Editing a helical minibinder against Natterin-3

The starting design is an 87-residue helical minibinder, modelled with its first and third helices lying across a surface of strands and loops on Natterin-3, a protein from Mirini bugs. The target sequence may represent a single domain. Every structure and outcome here is computed, and none has been confirmed by experiment.

Target sequence: MAGYGWVPPSHCSGTFHWVPSNDGSVPPGAVQAGQDGDGGPLFVGRAFHQGDVIPCKVSVTHGCAYLPFGGQEVMSHNYEVLVSRHIAWQPSRDGEIPSDAIRIGQSSDGEPLYAGRVMHEGTFTPGKVHPSHKCLYIPYGGEEIRFTEYEIMILI

Starting binder sequence: EEITPEELKEELDEMMELFEELYAEAMKEETRKKVIKKLEKLRDYLKRKLEKIPKEEFEDPKVYDRAEFFLEVLEEVIEGLKELEKQ

This is the structural model for those sequences.
Amino acid sequence: MAGYGWVPPSHCSGTFHWVPSNDGSVPPGAVQAGQDGDGGPLFVGRAFHQGDVIPCKVSVTHGCAYLPFGGQEVMSHNYEVLVSRHIAWQPSRDGEIPSDAIRIGQSSDGEPLYAGRVMHEGTFTPGKVHPSHKCLYIPYGGEEIRFTEYEIMILI
Amino acid sequence: EEITPEELKEELDEMMELFEELYAEAMKEETRKKVIKKLEKLRDYLKRKLEKIPKEEFEDPKVYDRAEFFLEVLEEVIEGLKELEKQ
Repeated sequence: MAGYGWVPPSHCSGTFHWVPSNDGSVPPGAVQAGQDGDGGPLFVGRAFHQGDVIPCKVSVTHGCAYLPFGGQEVMSHNYEVLVSRHIAWQPSRDGEIPSDAIRIGQSSDGEPLYAGRVMHEGTFTPGKVHPSHKCLYIPYGGEEIRFTEYEIMILI
Repeated sequence: EEITPEELKEELDEMMELFEELYAEAMKEETRKKVIKKLEKLRDYLKRKLEKIPKEEFEDPKVYDRAEFFLEVLEEVIEGLKELEKQ
């Protein structure tokens, strides 16, 4: 409770928070991570699918989020959008997780998942960094596409 | 009375499935208040169960970590939905 040396709780931190959203909506302060092939902006989100909490791309133009899961680009109309002014992107590879990376999600077996992005076919696409798989997966063109060199999202 | 780590692991799958259904319902303004209350009950249930199992009893520490992170997600989602209700 505020009033004496108040410090925000970690899940209510002033450095970032999650906003429940749907159907392509994004709130003020959303973190843009790239563009789709049509030039529409892509934002950092997460969605809940089959027991996973999955870093995803939110497309305003397509009215949904797309998540990399099971070899496929999975569509979801319900998601959360990351809001922050304290995000940066850092080169990474092979599932390496810098200390400043934020745990965005987890697999159903409890492995932490992180947000990343990669330049692919001329634009950045955000996706999920999967440490034990040593890669970033992005949802792109109907598929879950794997990259071993990419950028990982960190808190600054 | 007490729940084992293996029983919690199975319950986590069921709780995540329920959570996913509730989250979709919470995106509808007319059901949001009711769903928030259900999510609070789910959060309280998970918290109570996790508090009763010593961390050391988990043969696979990822099960405990999964439960802890899910509890964090529940808190964040509940707070986010409550903020939506103010708008």

Helix 1 runs past target Pro20, Phe48 to Gly51, and Asn78 to Glu80. Helix 3 extends from the target's Arg103 to Gly110 segment past Arg46 and Phe48 to Pro20. Each trial edits the best design so far, called the template, and is compared with it. Edited positions always belong to the binder.

Trial 1. Glu76→Trp replaces a helix 3 residue that touches target His11 and forms a salt bridge with target Arg46. The variant is predicted to be much the weaker binder, and it cannot be placed reliably on the target. Tryptophan is bulky and uncharged, so crowding or the loss of the ion pair could be responsible. Glu76 stays.

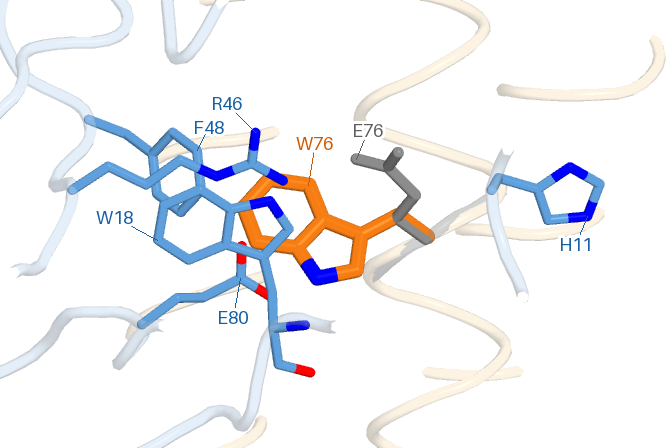
Glu76→Trp laid onto the earlier pose near target His11, Trp18 and Arg46, with the old side chain gray, the new one orange and target residues blue. Here and below, any dashes link polar atoms that lie close in one sampled model; only those that persist from model to model count as bonds in the text.

Trial 2. Phe69→Leu alters a helix 3 ring that rests against target Val53, Arg103, Gly105 and Gln106. The variant is expected to bind far less strongly than the template, and no dependable pose emerges. Leucine is also hydrophobic, but it probably cannot cover this patch as a flat ring does. The edit is dropped.

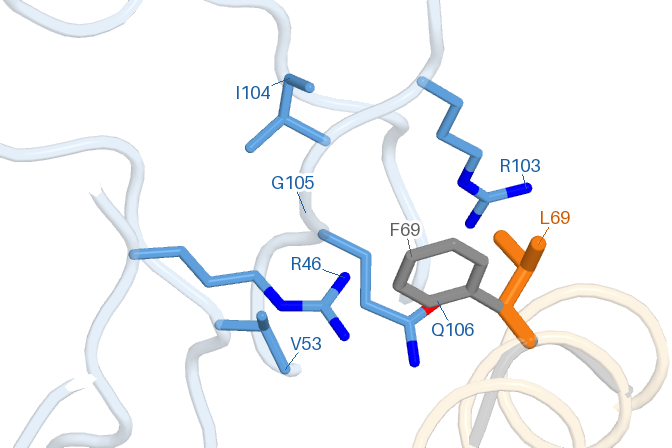
Phe69→Leu laid onto the earlier pose beside target Val53 and Arg103 to Gln106.

Trial 3. Glu20→Gln changes a helix 1 residue that touches target Phe48 and His49 and hydrogen-bonds to the backbone of Gln50 and Gly51. Following this edit, the binder is predicted to hold the target much less tightly, and its placement becomes uncertain. Glutamine has nearly the same shape, which suggests that the loop favors a charged carboxylate as a partner for its backbone NH groups. Glu20 is retained.

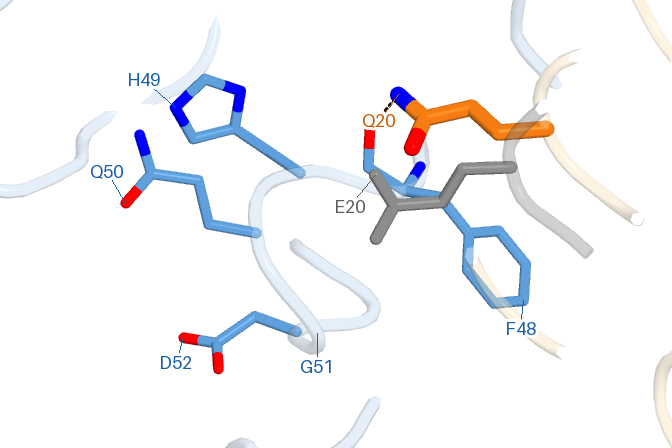
Glu20→Gln beside target Phe48 to Asp52.

Trial 4. Phe19→Tyr/Glu20→Asp edits both that glutamate and its neighbor, whose ring meets target Phe48. Modelled engagement of the target wanes sharply, leaving no trustworthy pose. Aspartate keeps the charge but may fall short of the loop, while tyrosine adds a hydroxyl at a nonpolar contact. Either could be responsible, and neither is kept.

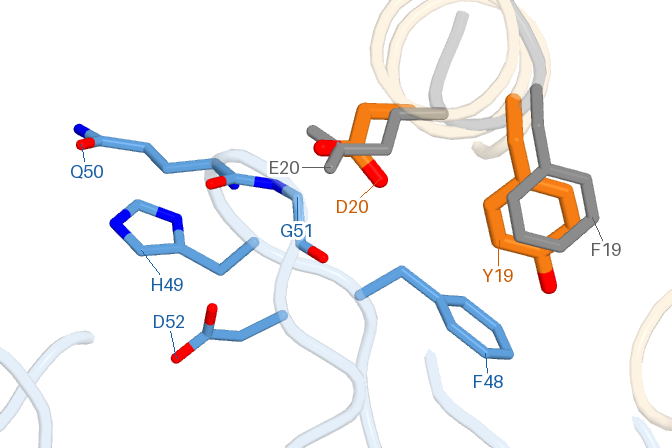
Phe19→Tyr/Glu20→Asp laid onto the earlier pose beside target Phe48 to Asp52.

Trial 5. Met16→Phe replaces a helix 1 side chain that lies against target Gly51. The variant outperforms the template in predicted binding. The ring keeps that contact and also reaches target Phe48, Asp52 and Val53, so broader coverage is the likely benefit. A hydrogen bond to target Gln106 also passes from the backbone of binder Arg66 to that of Asp65. This variant becomes the template.

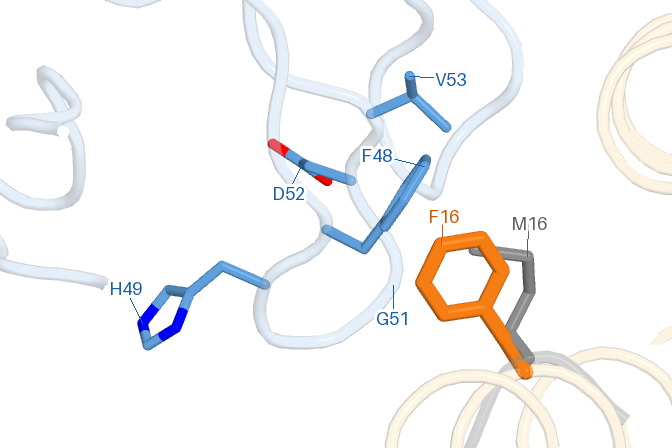
Met16→Phe among target Phe48, Gly51, Asp52 and Val53.

Trial 6. Gly80→Trp adds a side chain where helix 3 only grazes target Trp18 and Pro20. Predicted binding is far down. The indole meets target Trp6, Val19 and Pro20, but binder Tyr23 loses target Tyr79 and Glu80, and binder Met27 loses Asn78. The added bulk seems to wedge helix 1 away, costing more than its own contacts supply. Gly80 stays.

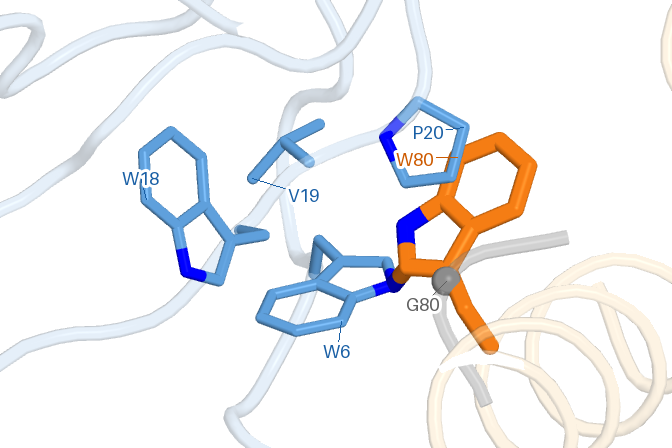
Gly80→Trp near target Trp6, Trp18, Val19 and Pro20.

Trial 7. Ala24→Glu lengthens a helix 1 residue that is only just in reach of target Asn78. The variant is predicted to be the stronger binder. The glutamate lies against Asn78 and hydrogen-bonds to it, plausibly because a longer polar side chain can reach an amide that a methyl group cannot engage. The edit is carried forward.

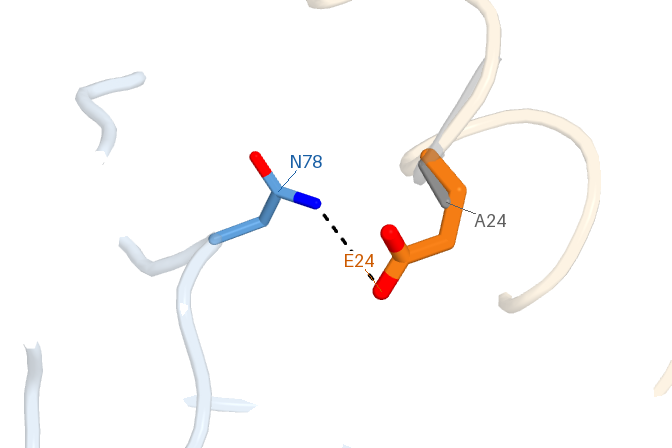
Ala24→Glu beside target Asn78.

Trial 8. Phe19→Leu changes the helix 1 ring that meets target Phe48. The variant is expected to bind much less strongly than the template. Leucine still touches Phe48, but binder Glu20 loses its contacts with target His49 and Gly51, and binder Met27 leaves Asn78. The phenyl ring may help seat the whole helix. Phe19 is retained.

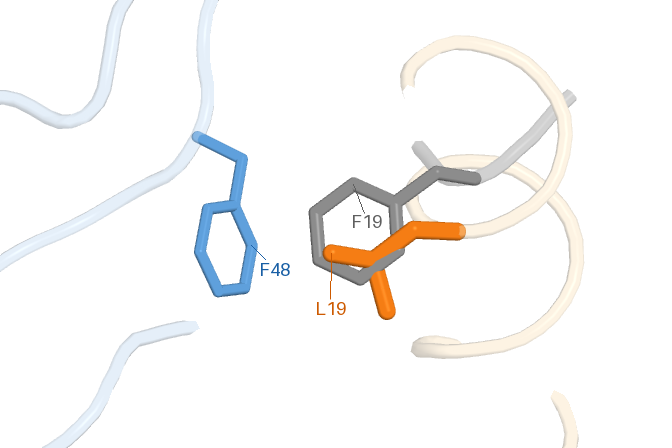
Phe19→Leu beside target Phe48.

Trial 9. Phe16→Tyr/Phe70→Glu alters the ring on target Phe48 and Gly51 to Val53, along with a helix 3 ring that brushes target Gln106. With these edits, the binder is predicted to grip far less tightly, and it adopts a different pose. Tyr16 now meets target Pro20, Ser21, Asn78 and Tyr79 and hydrogen-bonds to Glu80, while binder Glu70 lies near that same negative charge. Added polarity at either position may disfavor the original seating, but the effects cannot be separated. Both edits are dropped.

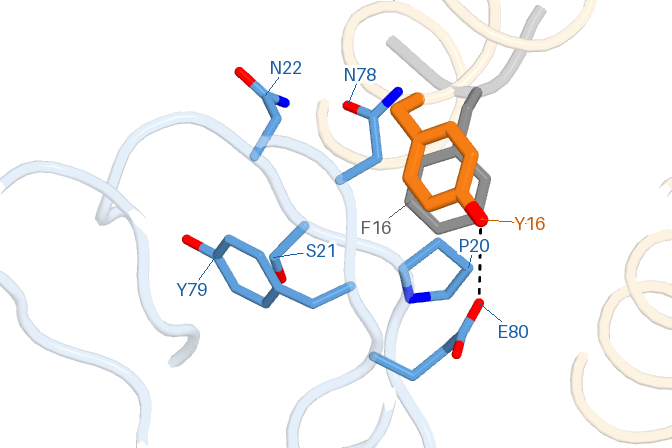
Phe16→Tyr, with the old binder laid onto the new pose, near target Pro20, Ser21 and Asn78 to Glu80.

Trial 10. Tyr23→Phe/Val77→Thr removes one hydroxyl and adds another. Tyr23, in helix 1, touches target Pro20, Phe48, Asn78 and Tyr79 and hydrogen-bonds to the Tyr79 backbone; Val77, in helix 3, skims target Pro20, Phe48 and Glu80. Computed engagement of the target intensifies. Phe23 gives up the hydrogen bond but keeps the packing and adds target Glu80, to which Thr77 now hydrogen-bonds. Binder Glu76 also gains target Trp18. A nonpolar ring with a small hydrogen-bond donor nearby appears to suit this site, though neither edit can be credited alone. Both enter the template.

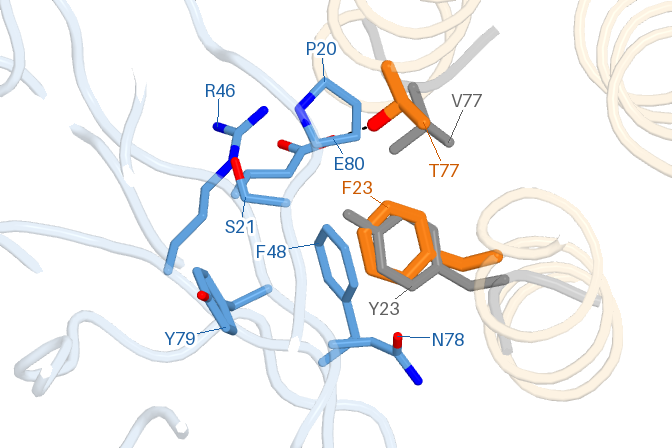
Tyr23→Phe/Val77→Thr among target Pro20, Phe48 and Asn78 to Glu80.

Trial 11. Phe69→Trp enlarges the ring that now covers target Val53 and Arg103 to Gln106. The variant falls far short of the template in predicted binding. The pose shifts, and the tryptophan retains only Arg103. Together with the leucine result, this suggests a site that needs phenylalanine's particular size and shape. Phe69 stays.

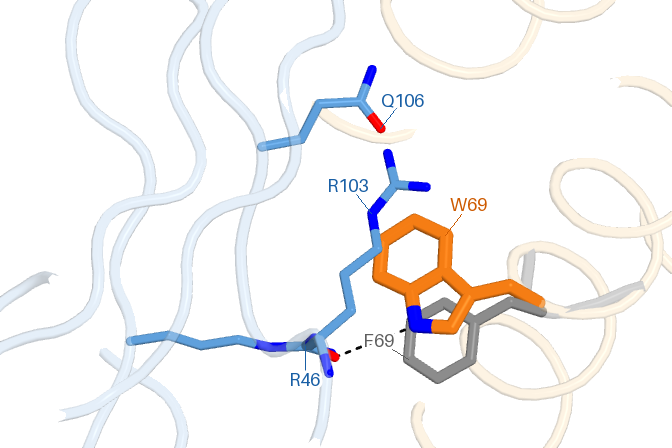
Phe69→Trp, with the old binder laid onto the new pose, near target Arg46, Arg103 and Gln106.

Trial 12. Phe23→Val shortens the side chain lying among target Pro20, Phe48 and Asn78 to Glu80. Expected binding is steeply down. Valine makes no lasting contact with the target, and binder Phe16 and Glu20 lose part of their hold around target Gly51 to Val53. Since both tyrosine and phenylalanine span this site, a ring's reach probably anchors helix 1. The edit is dropped.

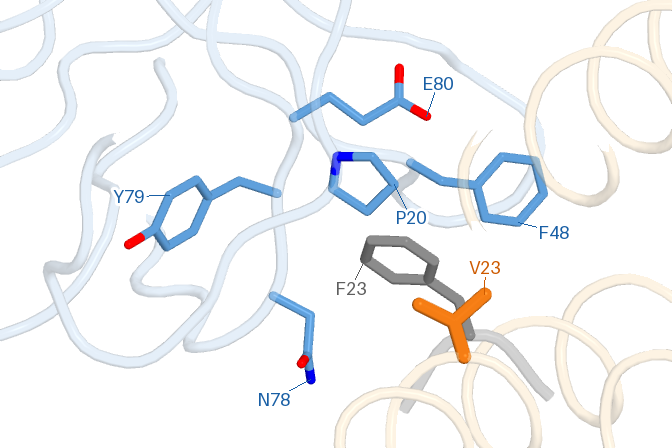
Phe23→Val near target Pro20, Phe48 and Asn78 to Glu80.

Trial 13. Arg66→His changes a helix 3 residue that lies along target Gln106, Ser108 and Gly110. Its backbone hydrogen-bonds to Gln106, and its side chain to the Ser108 backbone. The variant is predicted to be by far the weaker binder. Histidine touches the same residues but makes neither bond, and the pose shifts. Arginine's long reach to the loop backbone is the likely difference. Arg66 is retained.

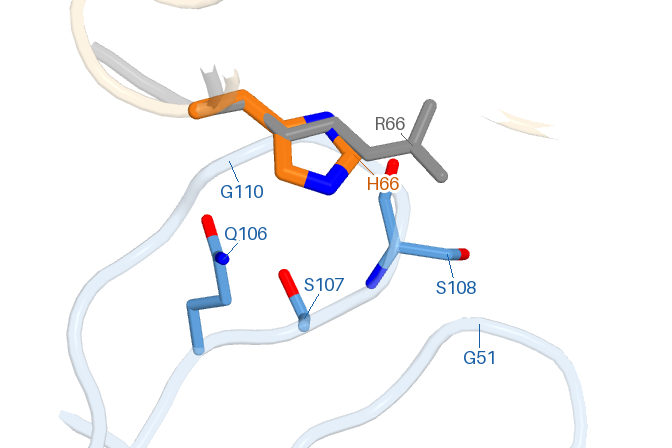
Arg66→His beside target Gln106, Ser108 and Gly110.

Trial 14. Leu81→Phe edits a helix 3 residue resting on target Pro20. The variant is expected to bind about as strongly as the template. Phenylalanine makes the same contact, so either hydrophobic side chain seems adequate. Binder Glu20 loses its hydrogen bond to target Gly51 at no evident net cost, a caution against explaining outcomes by that bond alone. Leu81 stays.

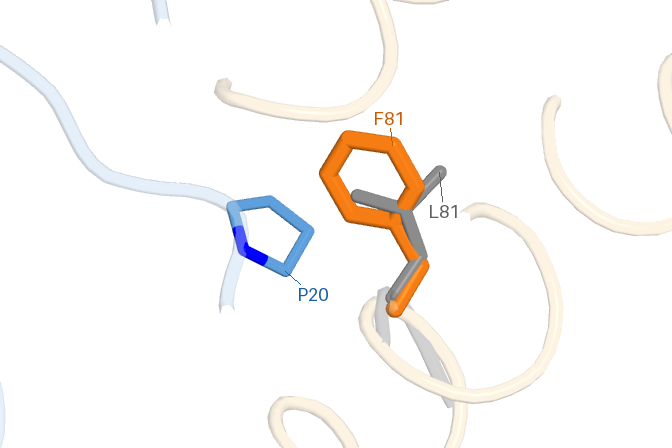
Leu81→Phe beside target Pro20.

Trial 15. Phe19→Trp/Glu76→Arg changes the ring on target Phe48 and the acid that touches target Trp18 and pairs with Arg46. Following these edits, the binder is predicted to bind much less tightly. The pose shifts: Trp19 moves to target Glu80, while Arg76 meets target Ser13, Phe16 and Trp18 and hydrogen-bonds to that phenylalanine's backbone. Charge reversal removes the salt bridge, and the larger ring may fit poorly. Both positions proved sensitive earlier, so neither can be singled out. The template is unchanged.

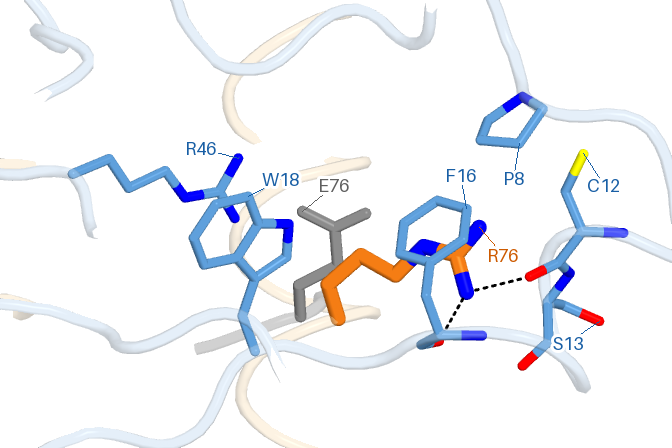
Glu76→Arg near target Ser13, Phe16, Trp18 and Arg46.

Trial 16. Asp65→Glu extends a helix 3 residue in marginal contact with target Arg103, Gln106 and Gly110. Modelled engagement persists essentially unchanged. The backbone of Glu65 takes over the Gln106 hydrogen bond from binder Arg66. The longer side chain finds no partner of its own, which probably explains the tie. Asp65 is retained.

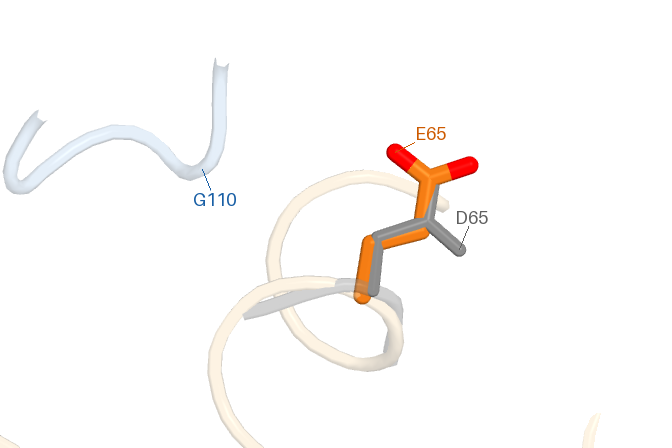
Asp65→Glu near target Gly110.

Trial 17. Phe16→Met restores the original residue in place of the ring on target Phe48 and Gly51 to Val53. The variant roughly matches the template in predicted binding. Methionine touches Phe48 and Gly51 but not Asp52 or Val53. The contacts do not settle why the ring helped in trial 5 yet seems dispensable here; the intervening edits may have reduced its importance. Phe16 stays.

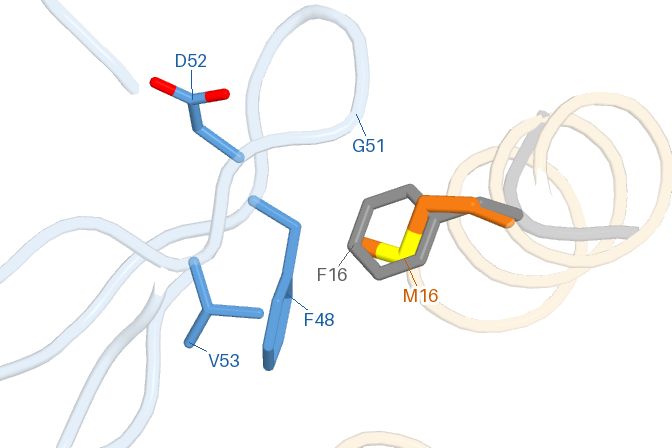
Phe16→Met among target Phe48, Gly51, Asp52 and Val53.

Trial 18. Glu56→Gln neutralizes a binder loop residue with no persistent target contact. Predicted binding is flat. Glutamine also stays clear of the target, so charge here probably matters little, and a new contact between binder Glu72 and target Pro9 brings no evident gain. The edit is not kept.

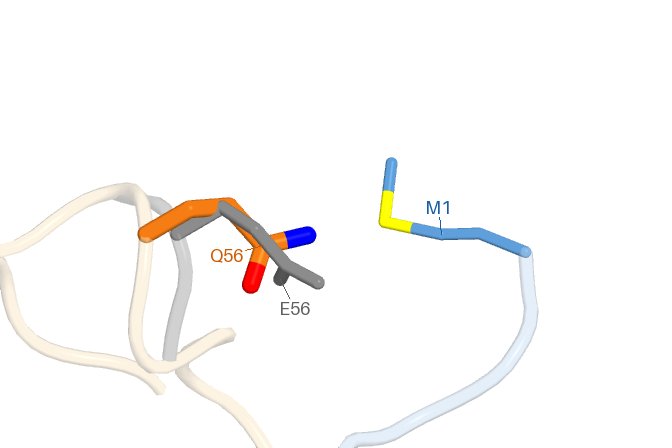
Glu56→Gln, shown with target Met1.

The best design is the template established in trial 10, carrying Met16→Phe/Tyr23→Phe/Ala24→Glu/Val77→Thr. It has a confidently modelled interface and is predicted to bind far better than the starting design. Binder Glu24's hydrogen bond to target Asn78 is absent from the final model, so its continuing role is uncertain.

Final binder sequence: EEITPEELKEELDEMFELFEELFEEAMKEETRKKVIKKLEKLRDYLKRKLEKIPKEEFEDPKVYDRAEFFLEVLEETIEGLKELEKQ

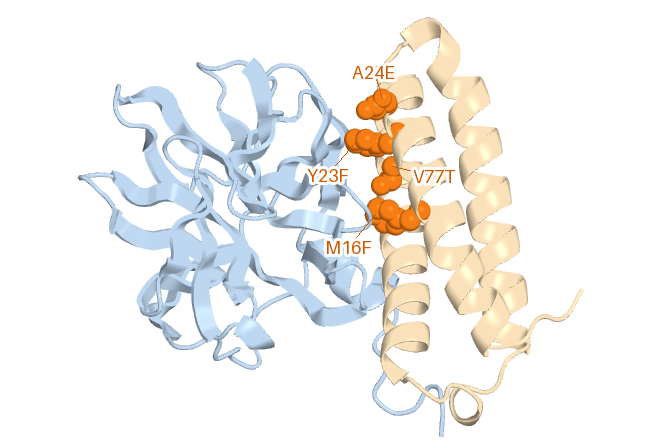
The whole final complex, with the target pale blue, the binder pale orange and the side chains that differ from the start as orange spheres.

For this target, the predictions favor closely fitted rings supported by well-placed polar groups. Binder positions 19 and 23 carry the packing around target Phe48 and Pro20, and position 69 covers target Val53 and Arg103 to Gln106. Phenylalanine suits all three. Position 16 accepts phenylalanine or methionine in the final setting, and position 81 accepts leucine or phenylalanine.

The favored polar residues on the binder are Glu20 at the target's Gly51 loop, Arg66 reaching the backbone of target Ser108, and Glu76 opposite target Arg46. Glutamate at 24 helped when introduced, as did threonine at 77, facing target Glu80, in combination with Phe23.

The predictions argue against replacing the rings at 19, 23 or 69 with smaller aliphatic side chains, putting tryptophan at 69 or 80, shortening Arg66, or giving up the acids at 20 and 76. New contacts appear to help only when they leave both helices seated.